The surface this antibody Fv covers is a patchwork of helix, strand and loop on the SCP2 sterol-binding domain-containing protein of Rhodococcus erythropolis. Acidic side chains and an arginine lie among leucines and several glycines, whose lack of a side chain leaves the backbone within reach.

Target sequence: MRNALSNSAPPAVIEFTIDGSTAVATVDRHNSAITPGRAQGEVNASIVTDSATLAAIVAGRVDLGGALESGQLRASGDDWVLLSLASALSQVAH

Starting Fv: VH: EVKLDETGGGLVQPGRPMKLSCVASGFTFNLKFINWVRQSPEKGLEWVAQILNPPNSSETYYSDSVKGRFTISRDDSKSSVYLQMNNLRVEDMGIYYCTGNDDYLVYWGQGTSVTVSS VL: DVVMTQTPLSLPVSLGDQASISCRSSQSLLLGKGDNFLRWYLQKPGQSPKVLIYKASNRASGVPDRFSGSGSGTDFTLKISRVEAEDLGVYFCSQSFQQPATFGGGTKLEIK

Co-folded model of the target and the binder:
Amino acid sequence: MRNALSNSAPPAVIEFTIDGSTAVATVDRHNSAITPGRAQGEVNASIVTDSATLAAIVAGRVDLGGALESGQLRASGDDWVLLSLASALSQVAH
Amino acid sequence: EVKLDETGGGLVQPGRPMKLSCVASGFTFNLKFINWVRQSPEKGLEWVAQILNPPNSSETYYSDSVKGRFTISRDDSKSSVYLQMNNLRVEDMGIYYCTGNDDYLVYWGQGTSVTVSS
Amino acid sequence: DVVMTQTPLSLPVSLGDQASISCRSSQSLLLGKGDNFLRWYLQKPGQSPKVLIYKASNRASGVPDRFSGSGSGTDFTLKISRVEAEDLGVYFCSQSFQQPATFGGGTKLEIK
């Protein structure tokens, strides 16, 4: 995730909704922060899924692309942010 | 075998309401996101609305062209999804399909025709 | 929204010809490990669309091997090596990688 951001780019703001509960991740090259609740402004990406799907992704049983195509996860936003997130989730599964 | 069956279409005057139904079988309906997609000669295939599964609080999403006029809902005990269409416009006419994913495939019903004419 | 552009809009052919249909997306559909999240559908007359190809190049079960998909990123092609009468209808490309799902305008494959 961090490696996808340039030194001069603003932080990526990602809204996650898991089982109906929302949190916002703010990620830049050196830092990440997670705050509960909905984003106050515009977001770079929005991810909606359930905890069972997320667990399957983290365990490596399903990748992000598979979850999207099977209708288990909804994603929208900037393509570079979504690509960076896919890479980060793949690293966690290992 | 996955089956989706749309009903409720027909002829309606502009400004009037109509309710479509979709009954599903052959997959785990209560775990699926369900969509309505419409087809017209002028605009082709257009996504209309989506309802998420109950673990995602059955959240709903709408295209800008129908937001505020259409409501998607689901009844998982009947394996059914509904589309309440209010204040119908001529631009809304077409064949309406419900769709659901299973793995990498997308299943479509046979469609139900909506004609909006004075 | 991801815009999907298909060409040609109409493709008249003789039986046995090769046919080629192009689809272009306004954003890349390539994710992660090189998977391209594009589907091709065929809608035969009087029927609903059915998936022919998923992930740009994988044939759905029961689809004959004369159908092949190729391409990556934003440019995709569907080829039919020898057109048969049952192949007639309208072909659509589609993405649902980024919501909302969007569709190409369609290509009508018809006999000359």

The structures and effects on binding described here are all computed predictions, not measurements. Binder residues are marked HC (heavy chain) or LC (light chain) and numbered sequentially along each chain; unmarked residues belong to the target. Each variant is made from, and compared with, the best design so far.

## Variant 1: two edge residues

What happens when HC N53L is paired with LC L30F?

The variant is a poorer predicted binder and is dropped. HC Asn53 originally just grazes Asp50, as LC Leu30 does Leu83. Both replacements add hydrophobic bulk, but the variant cannot be placed reliably on the target, so contacts offer no explanation.

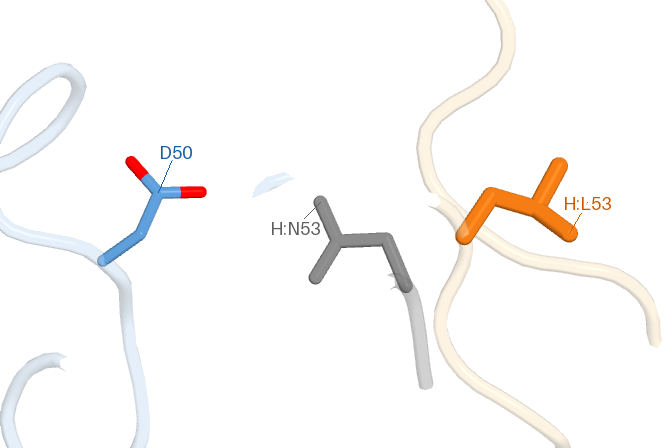
HC N53L is overlaid on the earlier pose near Asp50, with the old side chain gray, the new one orange and target residues blue. Here and below, any dashes link polar atoms that lie close in one sampled model; only those that persist from model to model count as bonds in the text.

## Variant 2: two tyrosines

How do HC N101Y and LC S96Y fare together?

They make a poorer predicted binder, so the starting design stays. In CDR-H3, HC Asn101 hydrogen-bonds to the Glu69 backbone and rests against Ser70, while LC Ser96 has no consistent contact. Two large rings may crowd this region, although their placement is uncertain.

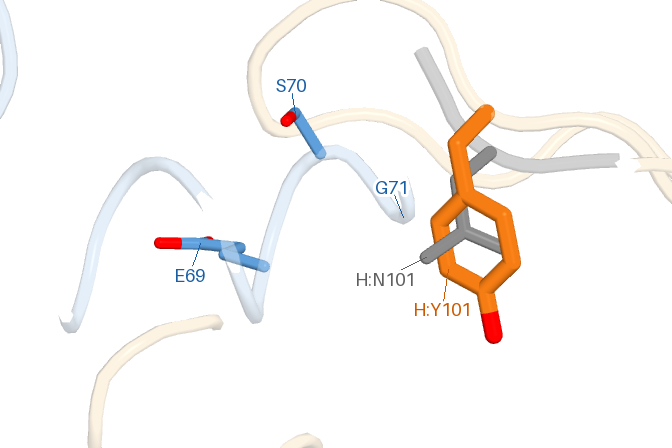
HC N101Y is shown with Glu69, Ser70 and Gly71.

## Variant 3: a CDR-L1 pair

What comes of LC D35N with LC F37I?

This is a better predicted binder, and both substitutions are carried forward. LC Asp35 puts a negative charge near Asp63, whereas neutral asparagine lightly touches Asp63, Gly65 and Gly66, plausibly easing repulsion. LC Ile37 keeps the phenylalanine's contacts with Gly65 and Glu69 using less bulk. Nearby, LC Phe97 shifts from Leu68 to Leu82. This comparison cannot divide the credit.

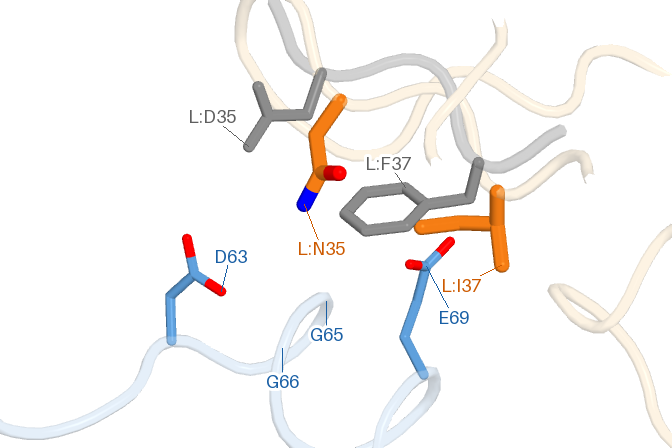
LC D35N and LC F37I appear with Asp63, Gly65, Gly66 and Glu69.

## Variant 4: leucine in CDR-H2

What does HC Q50L do on its own?

It gives a poorer predicted binder and is not kept. HC Gln50 hydrogen-bonds to Arg74, which the nonpolar leucine only brushes. HC Pro55 and HC Asn56 also trade packing around Thr49 and Asp50 for hydrogen bonds to the Gly20 backbone. Arg74 seems to prefer a polar partner here.

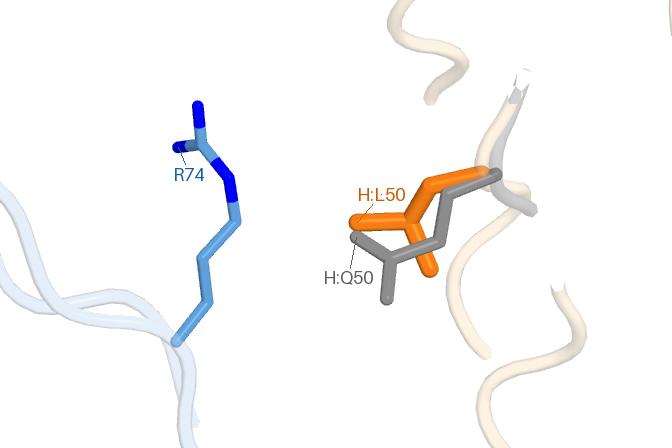
HC Q50L is drawn beside Arg74.

## Variant 5: an amide in CDR-H1

How does the design respond to HC F33N?

It becomes a far poorer predicted binder, so phenylalanine stays. The ring of HC Phe33 lies against Gly71, Gln72 and Leu73. Small, polar asparagine probably cannot cover that stretch, though no dependable pose emerges to confirm this.

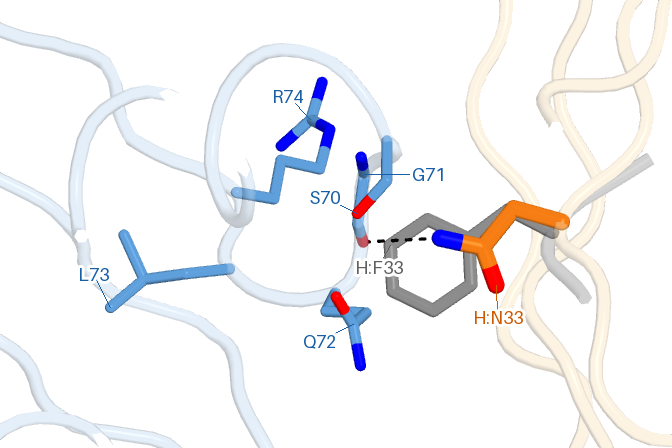
HC F33N is shown with the target stretch from Ser70 to Arg74.

## Variant 6: around Arg74

What if HC Q50L comes with LC Q99E?

The combination is a poorer predicted binder and is set aside. LC Gln99 lies against Arg74 and shares a backbone hydrogen bond with Ala75. Glutamate could attract the arginine, but the new arrangement is unresolved. HC Q50L, already unfavorable alone, may account for the decline.

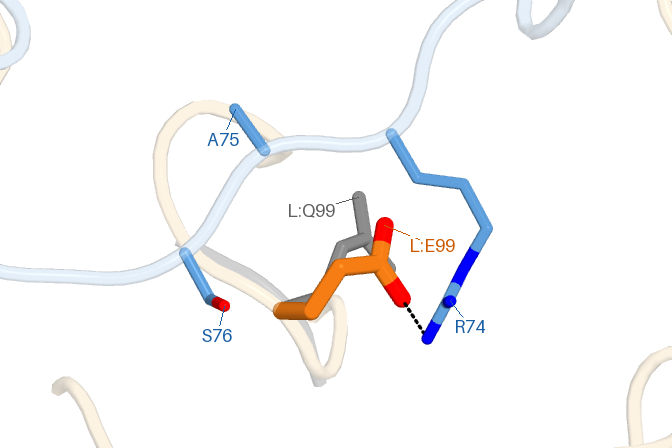
LC Q99E appears with Arg74, Ala75 and Ser76.

## Variant 7: one smaller, one larger

Where do HC N53S and LC Q98F lead?

They lead to a poorer predicted binder, and neither is kept. HC Ser53 loses the asparagine's faint contact with Asp50. LC Gln98 touches Ser76 and hydrogen-bonds to the Gly77 backbone, while phenylalanine lies against Asp79 and Leu83 instead. The bond between LC Gln99 and Ala75 also disappears. New contacts, including a hydrogen bond from LC Gln27 to Asp79, apparently do not compensate.

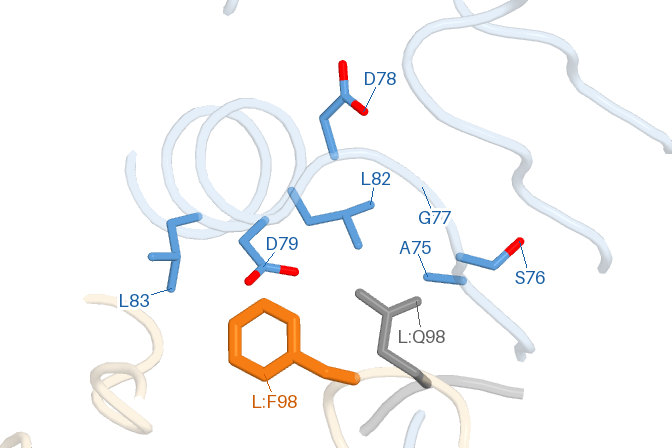
LC Q98F is shown with Ala75 through Asp79, Leu82 and Leu83.

## Variant 8: revisiting CDR-L1

What does LC I37F do with LC Asn35 still in place?

Restoring the ring yields a far poorer predicted binder, so isoleucine remains. LC Ile37 sits against Gly65 and Glu69, while the phenylalanine variant has no trustworthy pose. This isolates isoleucine as important alongside LC Asn35, perhaps because it fits the helix surface more easily.

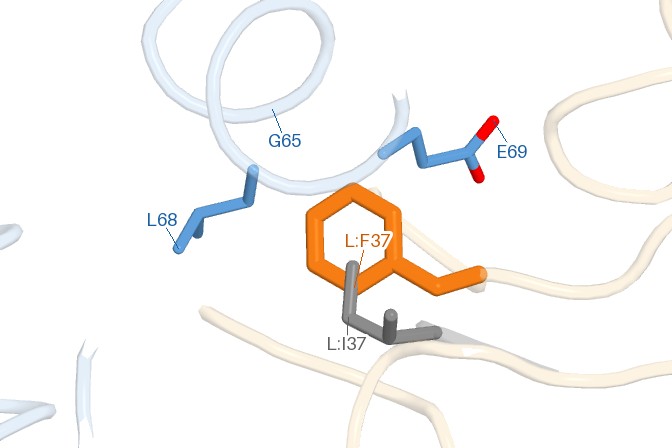
LC I37F is drawn with Gly65, Leu68 and Glu69.

## Variant 9: one carbon in CDR-H3

What is the effect of HC V106I?

The variant is a far better predicted binder and becomes the best design so far. HC Val106 has no consistent target contact, and isoleucine only grazes Glu69, too little to explain the gain directly. Elsewhere, the backbones of HC Leu31 and HC Phe33 gain hydrogen bonds to Gln72, HC Phe33 exchanges Leu73 for Thr49, and CDR-H2 loses some packing. The added carbon may act indirectly, changing how the heavy chain sits.

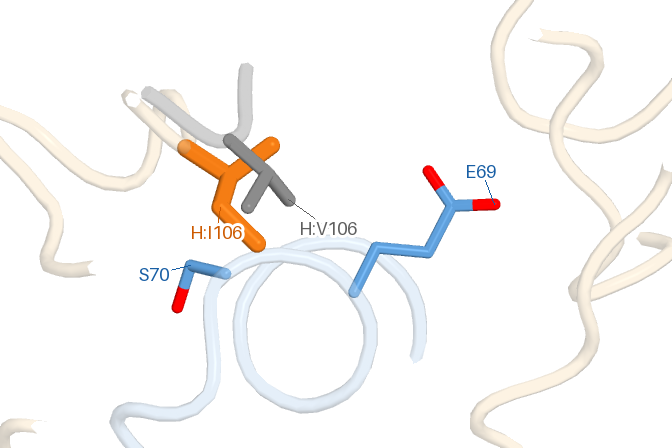
HC V106I appears with Glu69 and Ser70, the earlier binder overlaid on the variant's pose.

## Variant 10: a hydroxyl and a charge

How do HC Y104F and LC Q99E work out?

The result is about as good a predicted binder as before and is not adopted. HC Phe104 loses tyrosine's hydrogen bond to Thr53 but still nestles against Thr53, Ala56, Val62, Ser70 and Gln72. LC Gln99 now makes only light contacts, whereas glutamate forms a salt bridge with Arg74, a backbone bond with Ala75 and a contact with Ser76. The effects may cancel, or both may be small.

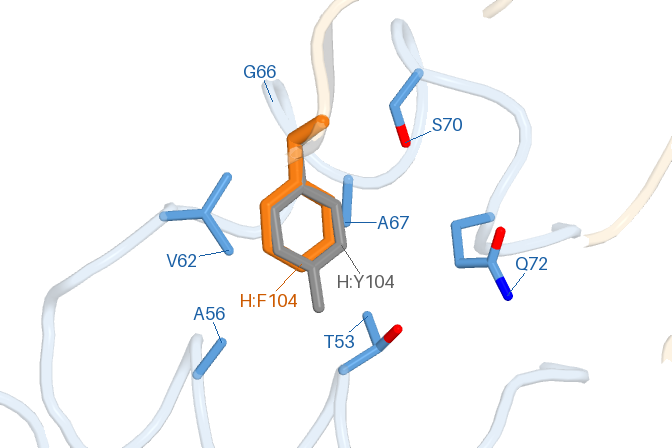
HC Y104F is shown with target residues including Thr53, Ala56, Val62, Ser70 and Gln72.

## Variant 11: serine for glycine

What follows from LC G32S?

It produces a comparable predicted binder, and glycine stays. A glancing contact with Leu83 gives way to one with Ala86, suggesting that this peripheral position has room for a small side chain but gains little from it.

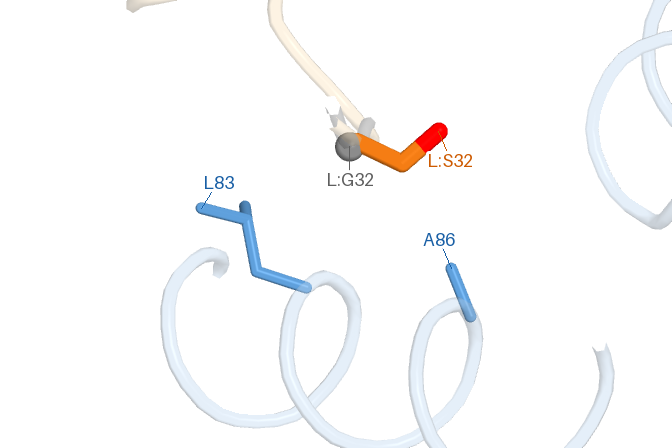
LC G32S is drawn with Leu83 and Ala86.

## Variant 12: around Gln72

What happens with HC F33L and HC N101S?

A far poorer predicted binder results, and both are discarded. HC Phe33 covers Thr49, Gly71 and Gln72, while HC Asn101 touches Ser70 and now hydrogen-bonds to Gln72. Smaller side chains may fall short of these partners, but the pose is uncertain and neither substitution can be singled out.

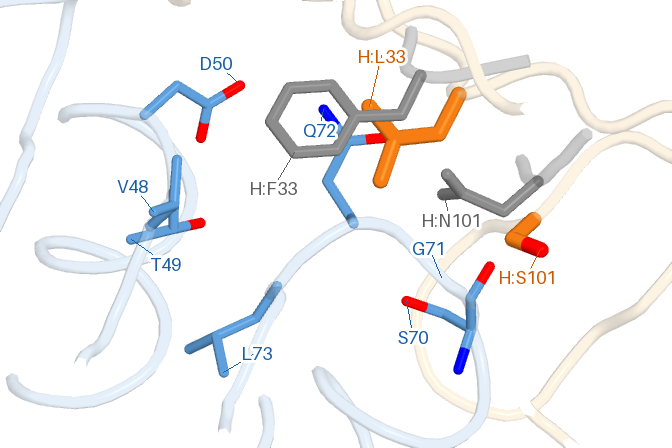
HC F33L and HC N101S are overlaid on the earlier pose, with Val48 through Asp50 and Ser70 through Leu73.

## Variant 13: amide to acid

How does HC N53D fare?

It makes the design a far poorer predicted binder, so asparagine is retained. In the best design so far, HC Asn53 hydrogen-bonds to Asp50. Aspartate has a similar shape but lacks the amide donor and would bring two negative charges together. That is a likely cause, though the variant cannot be positioned with confidence.

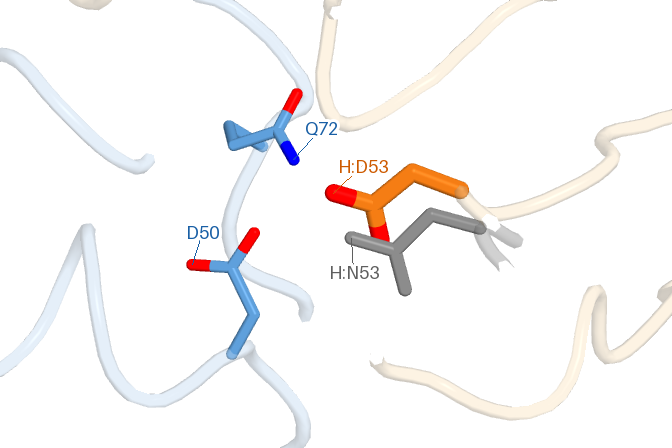
HC N53D is overlaid on the earlier pose beside Asp50 and Gln72.

## Variant 14: CDR-H3 and CDR-L1

What do HC Y104N and LC L31I do together?

The pair gives a far poorer predicted binder and is dropped. HC Asn104 gives up the tyrosine's broad contacts and merely brushes Glu69. LC Ile31 keeps Leu64 and Ala86 but loses Leu82. Contacts shift elsewhere too, with LC Arg39 gaining a salt bridge to Glu69. Losing the ring looks the likelier cause, but it is not tested alone.

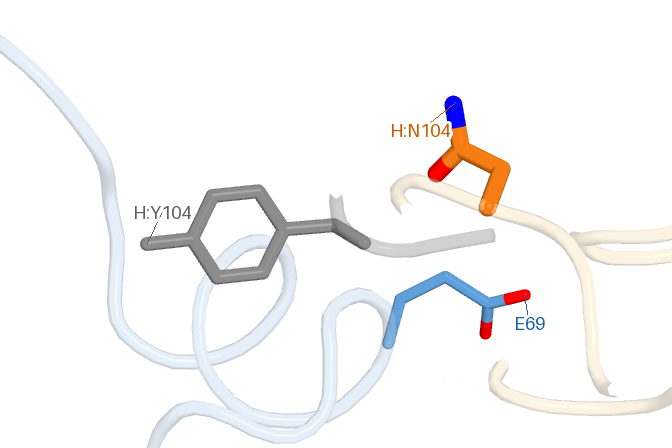
HC Y104N appears with Glu69, the earlier binder overlaid on the variant's pose.

## Variant 15: histidine and methionine

What about HC K32H with LC F97M?

This variant is a far poorer predicted binder and goes no further. HC Lys32 only skims Gln72, while LC Phe97 rests on Leu82. Flexible methionine may replace a rigid ring badly, but without a reliable pose or separate variants, the cause remains open.

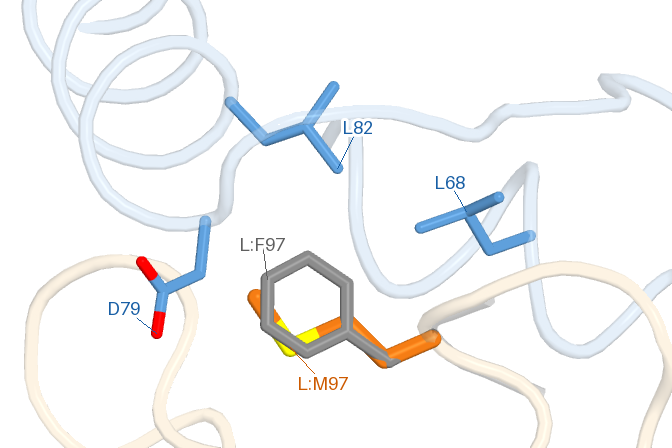
LC F97M is shown with Leu68, Asp79 and Leu82.

## Variant 16: CDR-H2 and CDR-L3

How does the design take HC P55Y and LC Q99I?

It ends up a far poorer predicted binder, and neither is kept. HC Pro55 leans on Asp19, whereas tyrosine makes a backbone hydrogen bond with Gly20. LC Ile99 replaces light contacts with packing against Arg74 and Ser76, while HC Phe33 loses Gly71. These contacts do not readily explain so large a decline; proline's rigidity may matter.

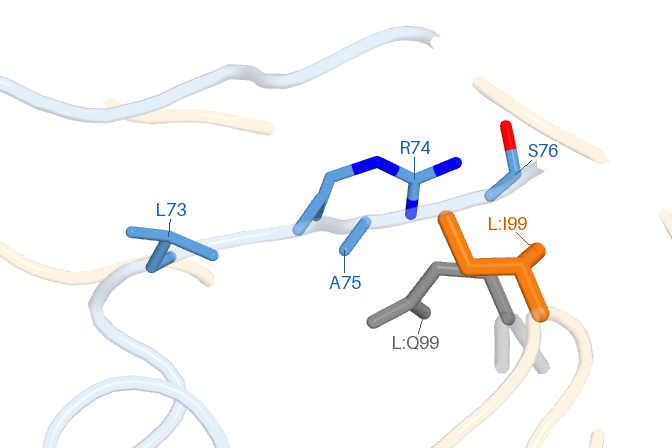
LC Q99I is drawn with Leu73 through Ser76.

## Variant 17: tyrosine in CDR-L3

What does LC S96Y do alone?

It yields a far poorer predicted binder, so serine stays. Tyrosine presses against Leu68 and Glu69, which serine hardly reaches. However, HC Leu31 and HC Phe33 lose their backbone bonds to Gln72, and HC Phe33 returns from Thr49 to Leu73. The bulk appears to undo the arrangement that accompanies HC V106I.

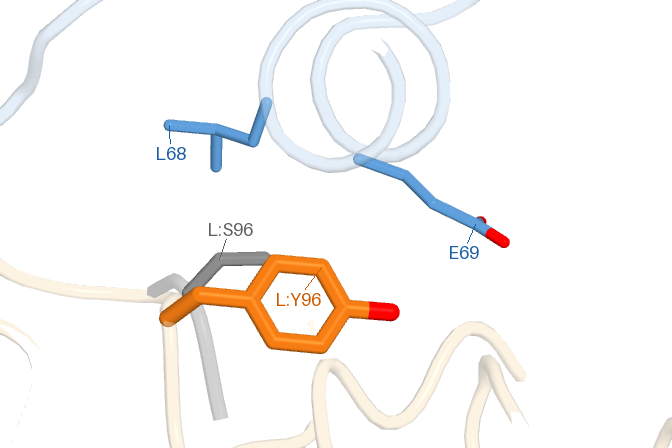
LC S96Y appears beside Leu68 and Glu69.

## Variant 18: exchanging two tyrosines

What results from HC Y104H with LC Y54R?

Together they make a far poorer predicted binder and are not adopted. HC His104 hydrogen-bonds to Ser70 and reaches Gly66 and Ala67, but leaves Thr53 and Ala56. In the framework, LC Arg54 forms a salt bridge with Glu69, which tyrosine only grazes. Meanwhile, LC Asn35 loses its bond to Asp63 and LC Leu31 loses Leu82. The losses seem to outweigh the gains, though either substitution could be responsible.

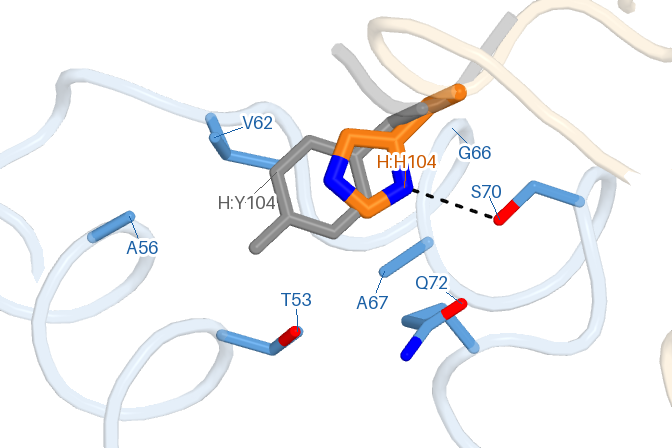
HC Y104H is shown with Thr53, Ala56, Val62, Gly66, Ala67, Ser70 and Gln72.

## The resulting design

Variant 9 is the best overall, carrying LC D35N, LC F37I and HC V106I. It is a far better predicted binder than the starting design, with moderate confidence in its modelled interface.

Final Fv: VH: EVKLDETGGGLVQPGRPMKLSCVASGFTFNLKFINWVRQSPEKGLEWVAQILNPPNSSETYYSDSVKGRFTISRDDSKSSVYLQMNNLRVEDMGIYYCTGNDDYLIYWGQGTSVTVSS VL: DVVMTQTPLSLPVSLGDQASISCRSSQSLLLGKGNNILRWYLQKPGQSPKVLIYKASNRASGVPDRFSGSGSGTDFTLKISRVEAEDLGVYFCSQSFQQPATFGGGTKLEIK

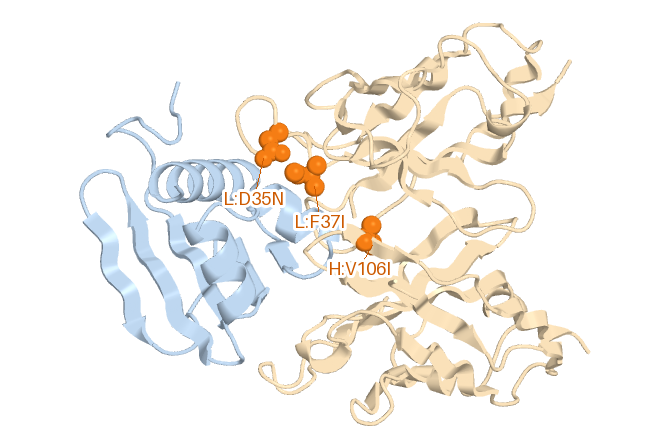
The whole complex shows the target in pale blue, the binder in pale orange and the substituted side chains as orange spheres.

What does this target want from a binder?

The predictions favor aromatic rings at HC 33, over Thr49, Gly71 and Gln72, and at HC 104, where tyrosine or possibly phenylalanine meets Thr53, Ala56 and Val62. Around them, they favor neutral amides that hydrogen-bond: HC Gln50 to Arg74, HC Asn53 to Asp50 and, on less direct evidence, HC Asn101 to Gln72 and LC Asn35 to Asp63. Isoleucine is preferred at LC 37 and HC 106, while LC Leu31 and LC Phe97 supply hydrophobic cover for Leu82.

The predictions disfavor an acid facing Asp50, leucine at HC 50, smaller side chains at HC 33, and bulky rings at LC 37 or LC 96. They also suggest that an added contact or salt bridge is worth little if it displaces the rest of the interface.